Student: The target is a DUF1878 family protein from Bacillus: METIEKRIERLEYYQKLMLELVDLESWPLHHLVMKRKLSEEEVEELFYLCEELTVEYKNQKAEGFVGFTPLLQDFIGRLNEKLSPLETIEALHKEQLYQPLMLILKHTIIEQHSKSS

The starting binder is a nanobody, numbered sequentially along its chain: QVQLVESGGGLVQAGGSLRLSCGASGTTISKYAMGWYRQASGKQRELVASITHRDYTLYADSVKGRFTISRDNAKNTVYLQMNSLKPEDTAVYYCKAERPRLGFLEEYWGQGTQVTVSS

Folding the sequences together gives this model.
């Protein structure tokens, strides 16, 4: 009978072999989740945050808002502490998840750096 | 087995009101984003209203101020209150549940309920 420790070692070896066969550069969010050791529940909370902020963005845009610094601050403040904001935005964007939100958050970061220079 | 069943459709005069219900079985809706879509004859299905896991709401421009989406997680049901109905609201109305997962979208649709608004 295989021990739990031996089973984990075998599965981690298989995971390593499978990762060598895939192009992780095309899947930066999948890679980020594994690198930062996010649980399925933590990934789900990331998606809930993105869903909520997407709705907030669309409503604000429909009301005529043109600046979204408070939305960016809300994302940063509620993001899982295992994740960096810019890396996460880029990963979600590259996997084509929550595109309207990711584009405006990235644009807002760029605007803030331009203003502070 | 997840099932969504819409009810509350029917014939109503312009200016009237209807309340649609979508009851869920085989899962609890508390973790899902829920939505109402409609499809008029010969048209593409369009979003009418949606409500996120934590009750953030979004409405199509054509129904803002007239329609209200809500959910009751204890009754496992989502509602669409439709007021000030117009003939252009005539369509089959569908309930959708969705929950994004890394790598796929968990999504379920109801069978639809007919709403007909006479002038």
């Amino acid at each position: 009978m295989e021990t739990i420790e031996k089973r984990i070692e075998r599965l981690e070896y298989y995971q390593k072999l499978m990762l060598e066969l895939v192009d992780l550069e095309s899947w930066p969010l999948h890679h980020l989740v594994m690198k930062r050791k996010l649980s399925e529940e933590e990934v789900e909370e990331l998606f809930y945050l993105c869903e909520e902020l997407t709705v907030e963005y669309k409503n604000q845009k429909a009301e005529g808002f043109v600046g979204f610094t408070p939305l960016l601050q809300d994302f940063i403040g509620r993001l899982n502490e295992k994740l960096s904001p810019l890396e996460t935005i880029e990963a979600l964007h590259k996997e084509q998840l929550y595109q309207p939100l990711m584009l405006i958050l990235k644009h807002t970061i760029i605007e803030q750096h331009s203003k502070s220079s | 087995q997840v099932q969504l069943v819409e009810s509350g459709g029917g014939l109503v005069q312009a200016g009237g009101s209807l309340r649609l219900s979508c009851g869920a079985s085989g899962t609890t809706i508390s973790k899902y984003a829920m939505g109402w879509y409609r499809q008029a004859s010969g048209k593409q299905r369009e979003l009418v209203a949606s409500i996120t896991h934590r009750d953030y709401t979004l409405y199509a421009d054509s129904v803002k101020g007239r329609f209200t989406i809500s959910r009751d997680n204890a009754k496992n049901t989502v509602y669409l209150q439709m007021n000030s109905l117009k003939p252009e609201d005539t369509a089959v109305y569908y309930c959708k549940a969705e929950r994004p997962r890394l790598g796929f979208l968990e999504e379920y649709w109801g069978q639809g309920t007919q709403v007909t608004v006479s002038s």

Tutor: All structures and outcomes here are computed rather than measured, with each effect coming from a comparison of predicted interfaces.

Student: The first step is H53M in the binder's CDR2, where the histidine rests against the target's Y48. Would it disrupt binding?

Tutor: Yes, binding is predicted to be severely disrupted, so the starting design remains the baseline. The mutant cannot be placed on the target with confidence, leaving no contacts to interpret. Methionine may lack a polar character that this position needs.

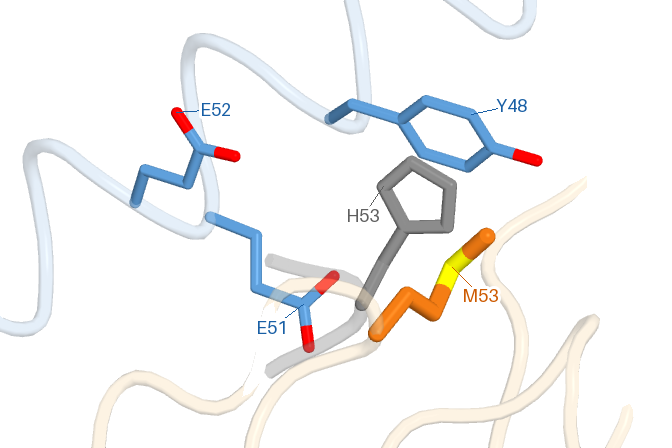
H53M beside the target's Y48, E51 and E52, with the old side chain gray, the new one orange and target residues blue. In every panel, a dashed line is a polar contact in that particular model; the text counts only contacts that most of the models share.

Student: In CDR1, the binder's A33 only grazes the target's E51. If I introduce A33S, does binding go down?

Tutor: No, predicted binding goes up, and A33S joins the baseline. The serine hydrogen-bonds to E51. A polar side chain is plausibly a better neighbor for that carboxylate than alanine's methyl group.

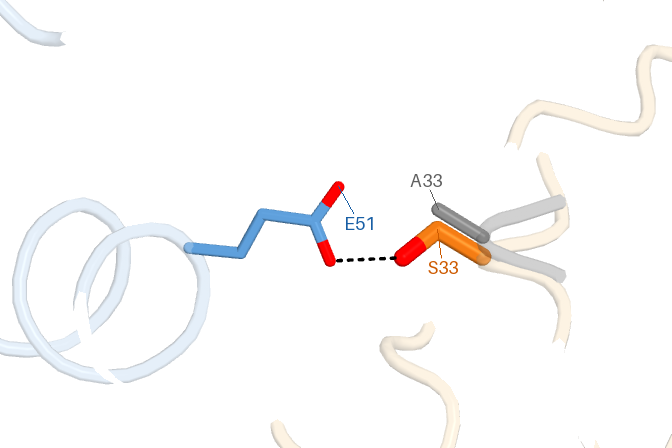
A33S with the target's E51.

Student: G103 in CDR3 brushes the target's H30. Is the G103D variant likely to gain or lose affinity?

Tutor: Likely neither; predicted affinity holds, and the baseline keeps glycine. The aspartate finds no lasting partner on the target, which suggests that this position lies at the margin of the interface.

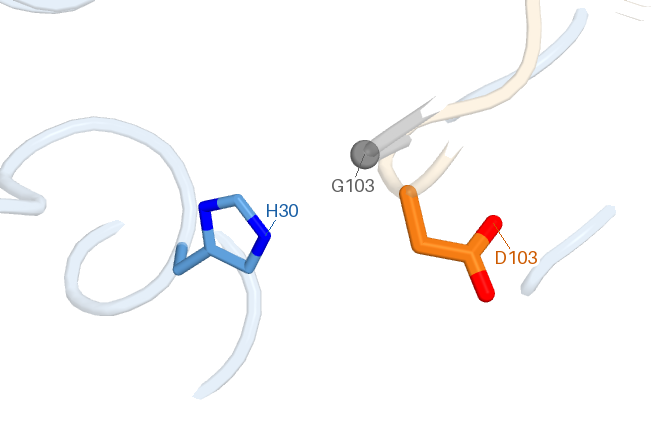
G103D with the target's H30.

Student: P100, also in CDR3, lies against the target's F47 and E51. Would P100Q disrupt binding?

Tutor: No, it is predicted to enhance binding, so the baseline now carries A33S and P100Q. Glutamine keeps the contact with F47, leaves E51 and reaches the target's loop residues L97 and Y98. Elsewhere, the binder's K31 gains a salt bridge to the target's E44. The longer, flexible side chain probably spans this patch better, and removing proline may also let the loop settle differently.

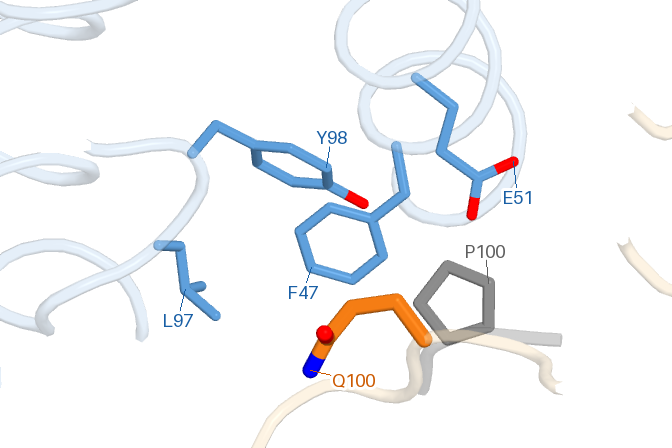
P100Q with the target's F47, E51, L97 and Y98.

Student: R54 in CDR2 forms salt bridges with the target's E45 and E52 and leans on E52, while sitting near the target's positively charged R78. If I introduce R54G, does binding go down?

Tutor: No, it holds steady in the prediction, and the baseline is unchanged. Glycine gives up the salt bridges and only skims E52. Relief from repulsion by R78 might offset the loss, or those bridges may be worth less than they appear.

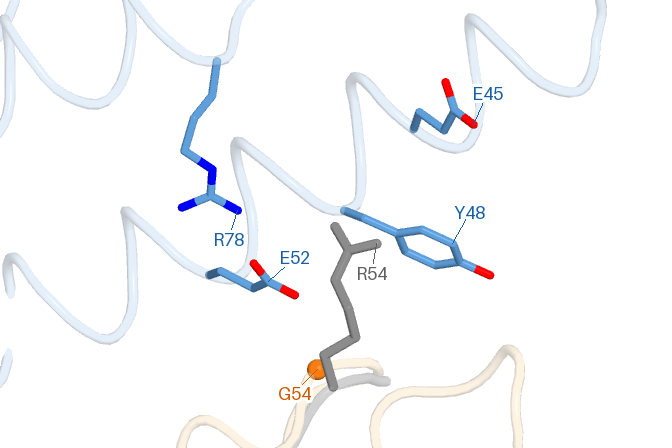
R54G with the target's E45, Y48, E52 and R78.

Student: The binder's Q100 sits against the target's F47, L97 and Y98. Is Q100Y likely to gain or lose affinity?

Tutor: Likely to lose a great deal of affinity, by the prediction, so glutamine stays. Tyrosine still meets F47 and Y98 but no longer L97. An aromatic ring might seem a natural match for these neighbors, yet it is probably too broad and rigid to fit where glutamine does.

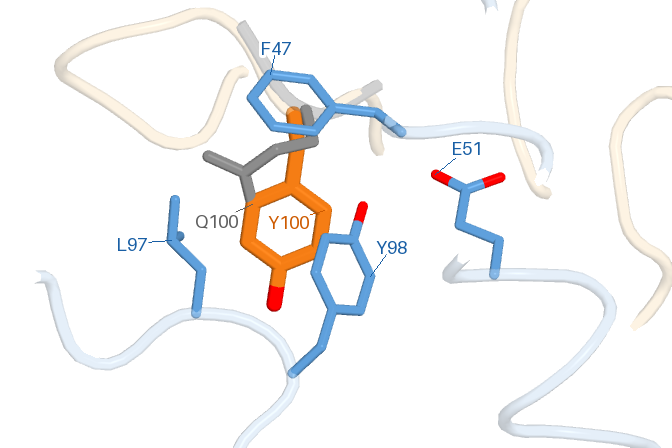
Q100Y with the target's F47, E51, L97 and Y98.

Student: The binder's L58, in CDR2, rests on the target's K58. Would L58V disrupt binding?

Tutor: Yes, the predicted disruption is large, and leucine stays. Valine contacts the target's V55 instead. The binder's T57 loses its backbone hydrogen bond to the target's N59, while the binder's R54 and Y56 lose their packing against E52 and E56, respectively. Leucine's reach to the lysine may hold this stretch of CDR2 in position along the helix.

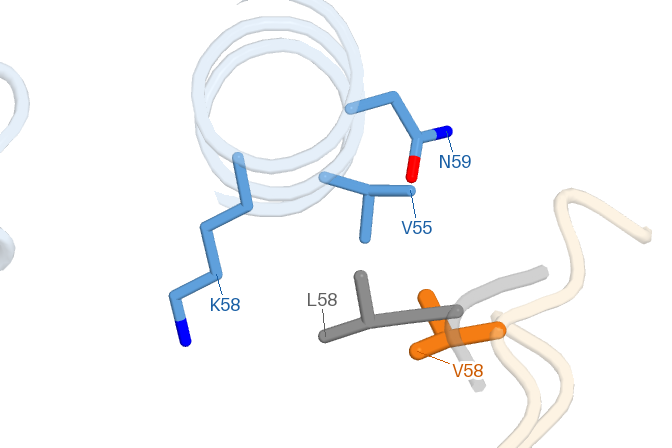
L58V with the target's V55, K58 and N59.

Student: T52 in the binder's CDR2 is in light contact with the target's E51, E52 and V55. If I introduce T52W, does binding go down?

Tutor: Yes, predicted binding drops sharply, and the baseline keeps threonine. Tryptophan does press against E51 and V55, but the binder's K31 and R54 lose their salt bridges to E44 and E45, and its Y56 comes away from the target's E56. The large ring probably wedges the surrounding loops out of place. Light contact need not mean there is room to fill.

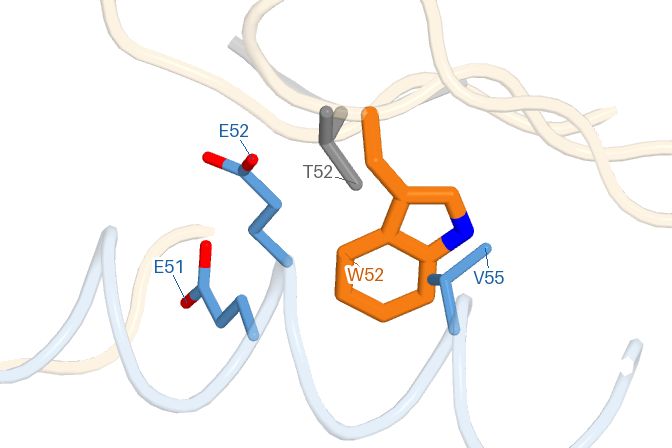
T52W with the target's E51, E52 and V55.

Student: Y56 in CDR2 lies across the target's E52, V55 and E56. Is Y56T likely to gain or lose affinity?

Tutor: Likely neither; modelled affinity is about the same, so tyrosine stays. The new threonine keeps the V55 contact and hydrogen-bonds to the target's E52. That glutamate also gains packing and a hydrogen bond from the binder's T52, and a backbone hydrogen bond involving the binder's R54. Meanwhile R54 loses its salt bridges to E45 and E52. It looks like an even trade between polar networks.

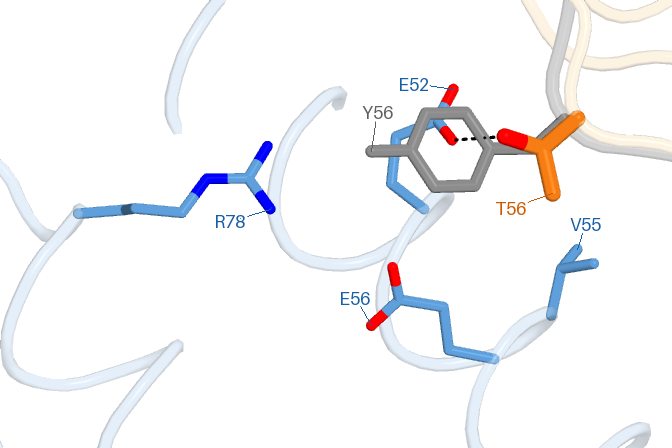
Y56T with the target's E52, V55, E56 and R78.

Student: K31 in CDR1 has a salt bridge to the target's E44 and a backbone hydrogen bond with the target's Y48. Would K31R disrupt binding?

Tutor: No, predicted binding looks undisturbed, and the baseline keeps lysine. Arginine preserves both interactions, as one might expect when the charge is retained and the hydrogen bond involves the backbone.

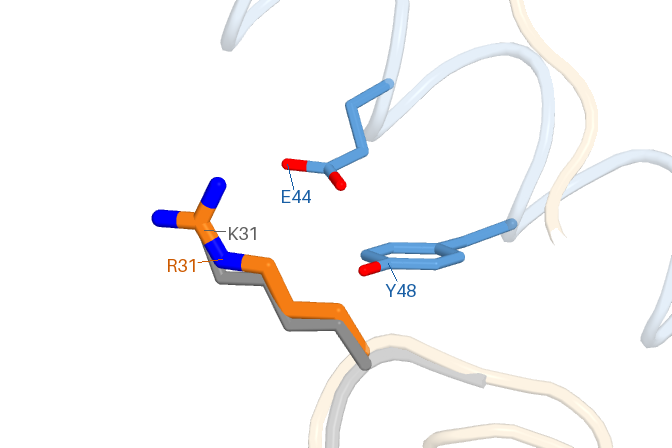
K31R with the target's E44 and Y48.

Student: The binder's R54 still bridges the target's E45 and E52, close to R78. If I introduce R54Y, does binding go down?

Tutor: Yes, it drops in the prediction, so arginine stays. Tyrosine hydrogen-bonds to E45 and lies against the target's Y48, and the binder's Y56 picks up a hydrogen bond to E52. Since glycine is tolerated here, the missing salt bridges alone cannot explain the drop. The ring may carry a cost of its own that these contacts do not reveal.

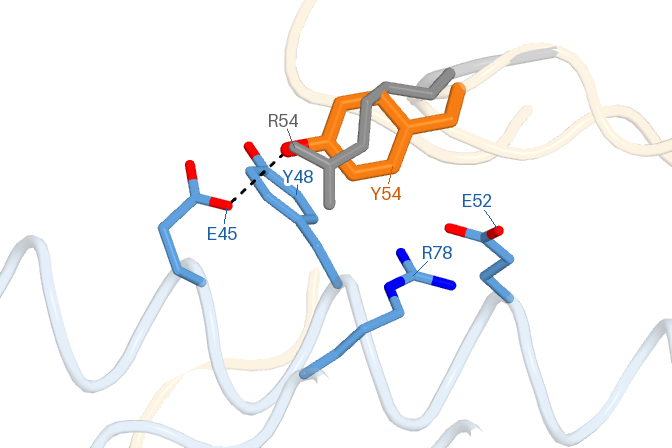
R54Y with the target's E45, Y48, E52 and R78.

Student: What about R54K, replacing that same arginine beside the target's E45, E52 and R78? Is it likely to gain or lose affinity?

Tutor: It is predicted to lose affinity, and the baseline again keeps arginine. Lysine forms no stable contact with the target. One reading is that it brings a positive charge near R78 without the compensating salt bridges, whereas arginine has both and glycine has neither. Keeping the charge does not guarantee keeping the interaction.

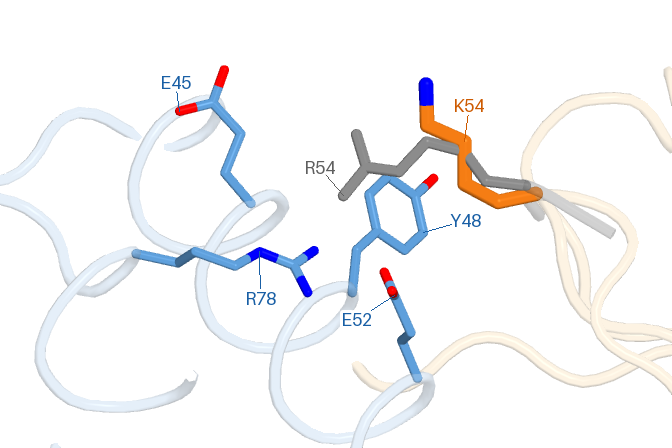
R54K with the target's E45, Y48, E52 and R78.

Student: Back at the binder's L58, which rests on the target's K58, would L58S disrupt binding?

Tutor: Yes, binding is predicted to weaken, so leucine stays. Serine has no persistent contact with the target. The backbone hydrogen bond between the binder's T57 and the target's N59 disappears again, and over in CDR3, L102 lifts off the target's F47. Both shorter replacements seem to unsettle the wider interface, though the contacts do not explain why valine costs more.

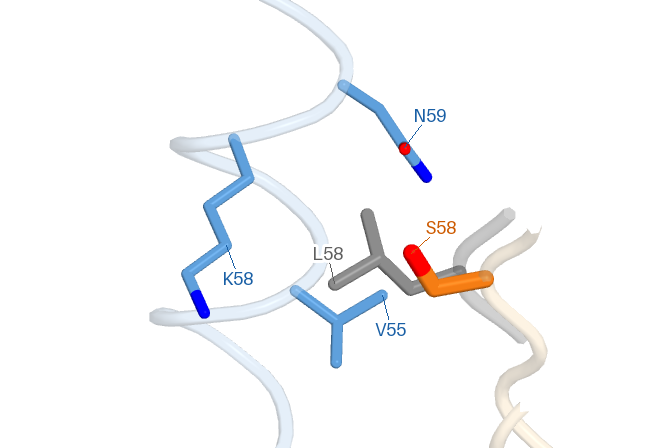
L58S with the target's V55, K58 and N59.

Student: The binder's H53 leans on the target's Y48. If I introduce H53K, does binding go down?

Tutor: No, computed binding holds steady, and histidine remains in the baseline. Lysine also lies against Y48, although the binder's K31 loses its salt bridge to E44. A ring is evidently optional. Histidine and lysine both have polar nitrogens that may suit the acidic surroundings better than methionine does, but the methionine mutation was made on an earlier baseline, so the comparison is loose.

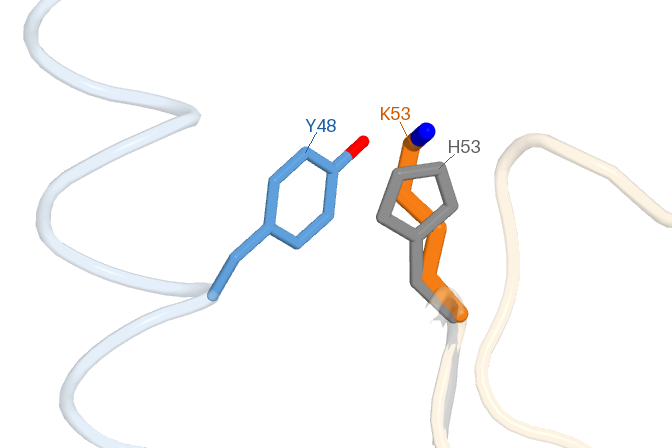
H53K with the target's Y48.

Student: R101 in CDR3 makes a salt bridge with the target's E40. Is R101Y likely to gain or lose affinity?

Tutor: Likely neither; affinity is expected to hold, and arginine stays. Tyrosine drops the bridge and makes only glancing contact with the target's F47. The pairing with E40 probably adds little, as is common when water competes for charged groups.

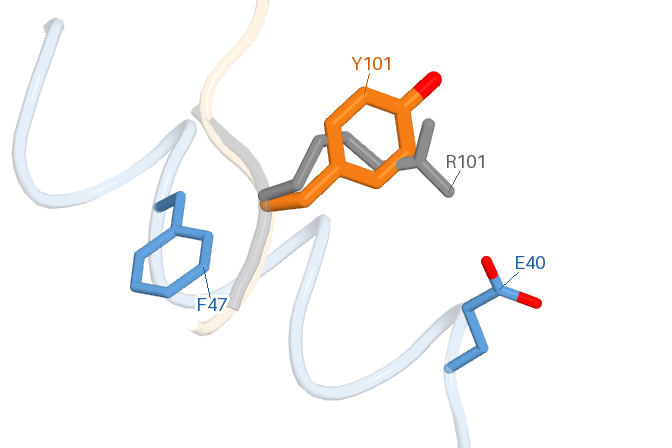
R101Y with the target's E40 and F47.

Student: The binder's Y56 covers the target's E52, V55 and E56. Would Y56K disrupt binding?

Tutor: No, binding looks undisturbed in the prediction, and the baseline is unchanged. Lysine lies along E52 and V55, loses E56 and forms no salt bridge despite the nearby acids. Tyrosine, threonine and lysine all contact V55 and engage E52, which may be all this position requires.

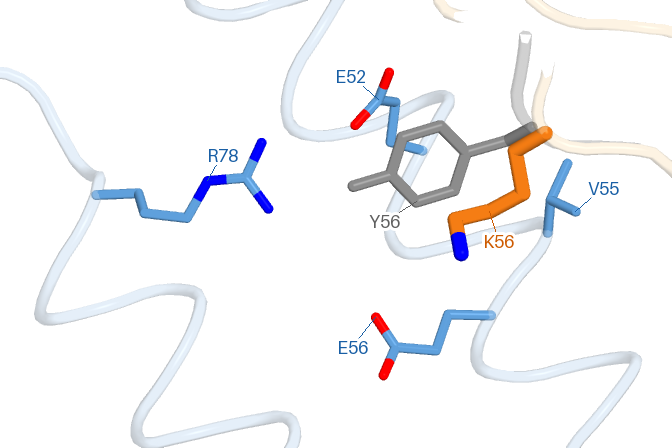
Y56K with the target's E52, V55, E56 and R78.

Student: The binder's S33 hydrogen-bonds to the target's E51. If I introduce S33R, does binding go down?

Tutor: No, predicted binding holds steady, so serine stays. Arginine only brushes E51, with no salt bridge. Because losing the hydrogen bond has no clear cost here, that bond may not be the whole reason serine improves on alanine. General polarity near the glutamate could be what counts.

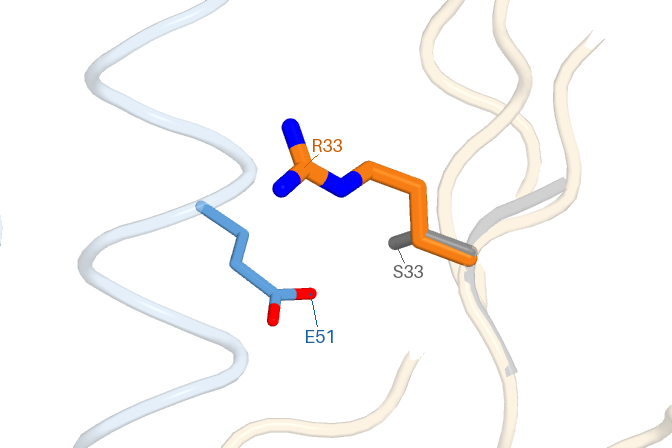
S33R with the target's E51.

Student: Which design is best overall?

Tutor: The baseline carrying A33S and P100Q, which has a confidently modelled interface and is predicted to bind far better than the starting design: QVQLVESGGGLVQAGGSLRLSCGASGTTISKYSMGWYRQASGKQRELVASITHRDYTLYADSVKGRFTISRDNAKNTVYLQMNSLKPEDTAVYYCKAERQRLGFLEEYWGQGTQVTVSS

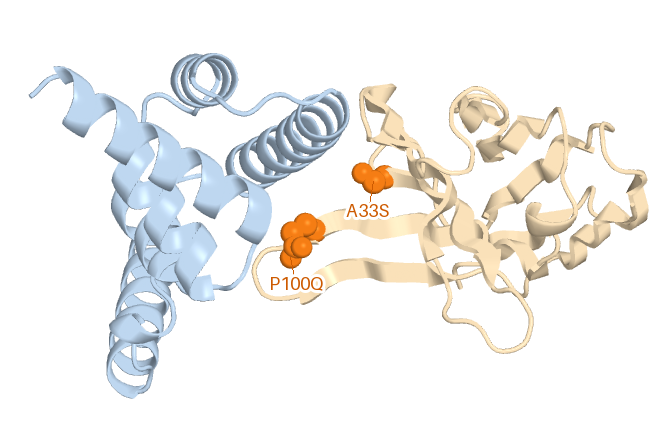
The final complex, with the target pale blue, the binder pale orange and the side chains that differ from the start as orange spheres.

Student: So what does this target want from a binder?

Tutor: The predictions favor a close fit along its acidic helical face and the neighboring hydrophobic patch. In CDR3, they favor slender, flexible Q100 against the target's F47, L97 and Y98. Beside it, the binder's L102 contacts the target's L29, H30, V33 and F47, though no mutation tests its contribution. In CDR2, they favor leucine at 58, reaching the target's K58, a compact residue at 52, and histidine or lysine at 53 against Y48. In CDR1, they favor a polar residue at 33 near E51, and either lysine or arginine at 31 can pair with E44.

Individual salt bridges seem less decisive than fit: binder position 54 accepts glycine as well as arginine, and 101 accepts tyrosine. Positions 56 and 103 also tolerate the replacements tried. The predictions argue against bulky rings at 52 and 100, shorter side chains at 58, methionine at 53, and tyrosine or lysine at 54.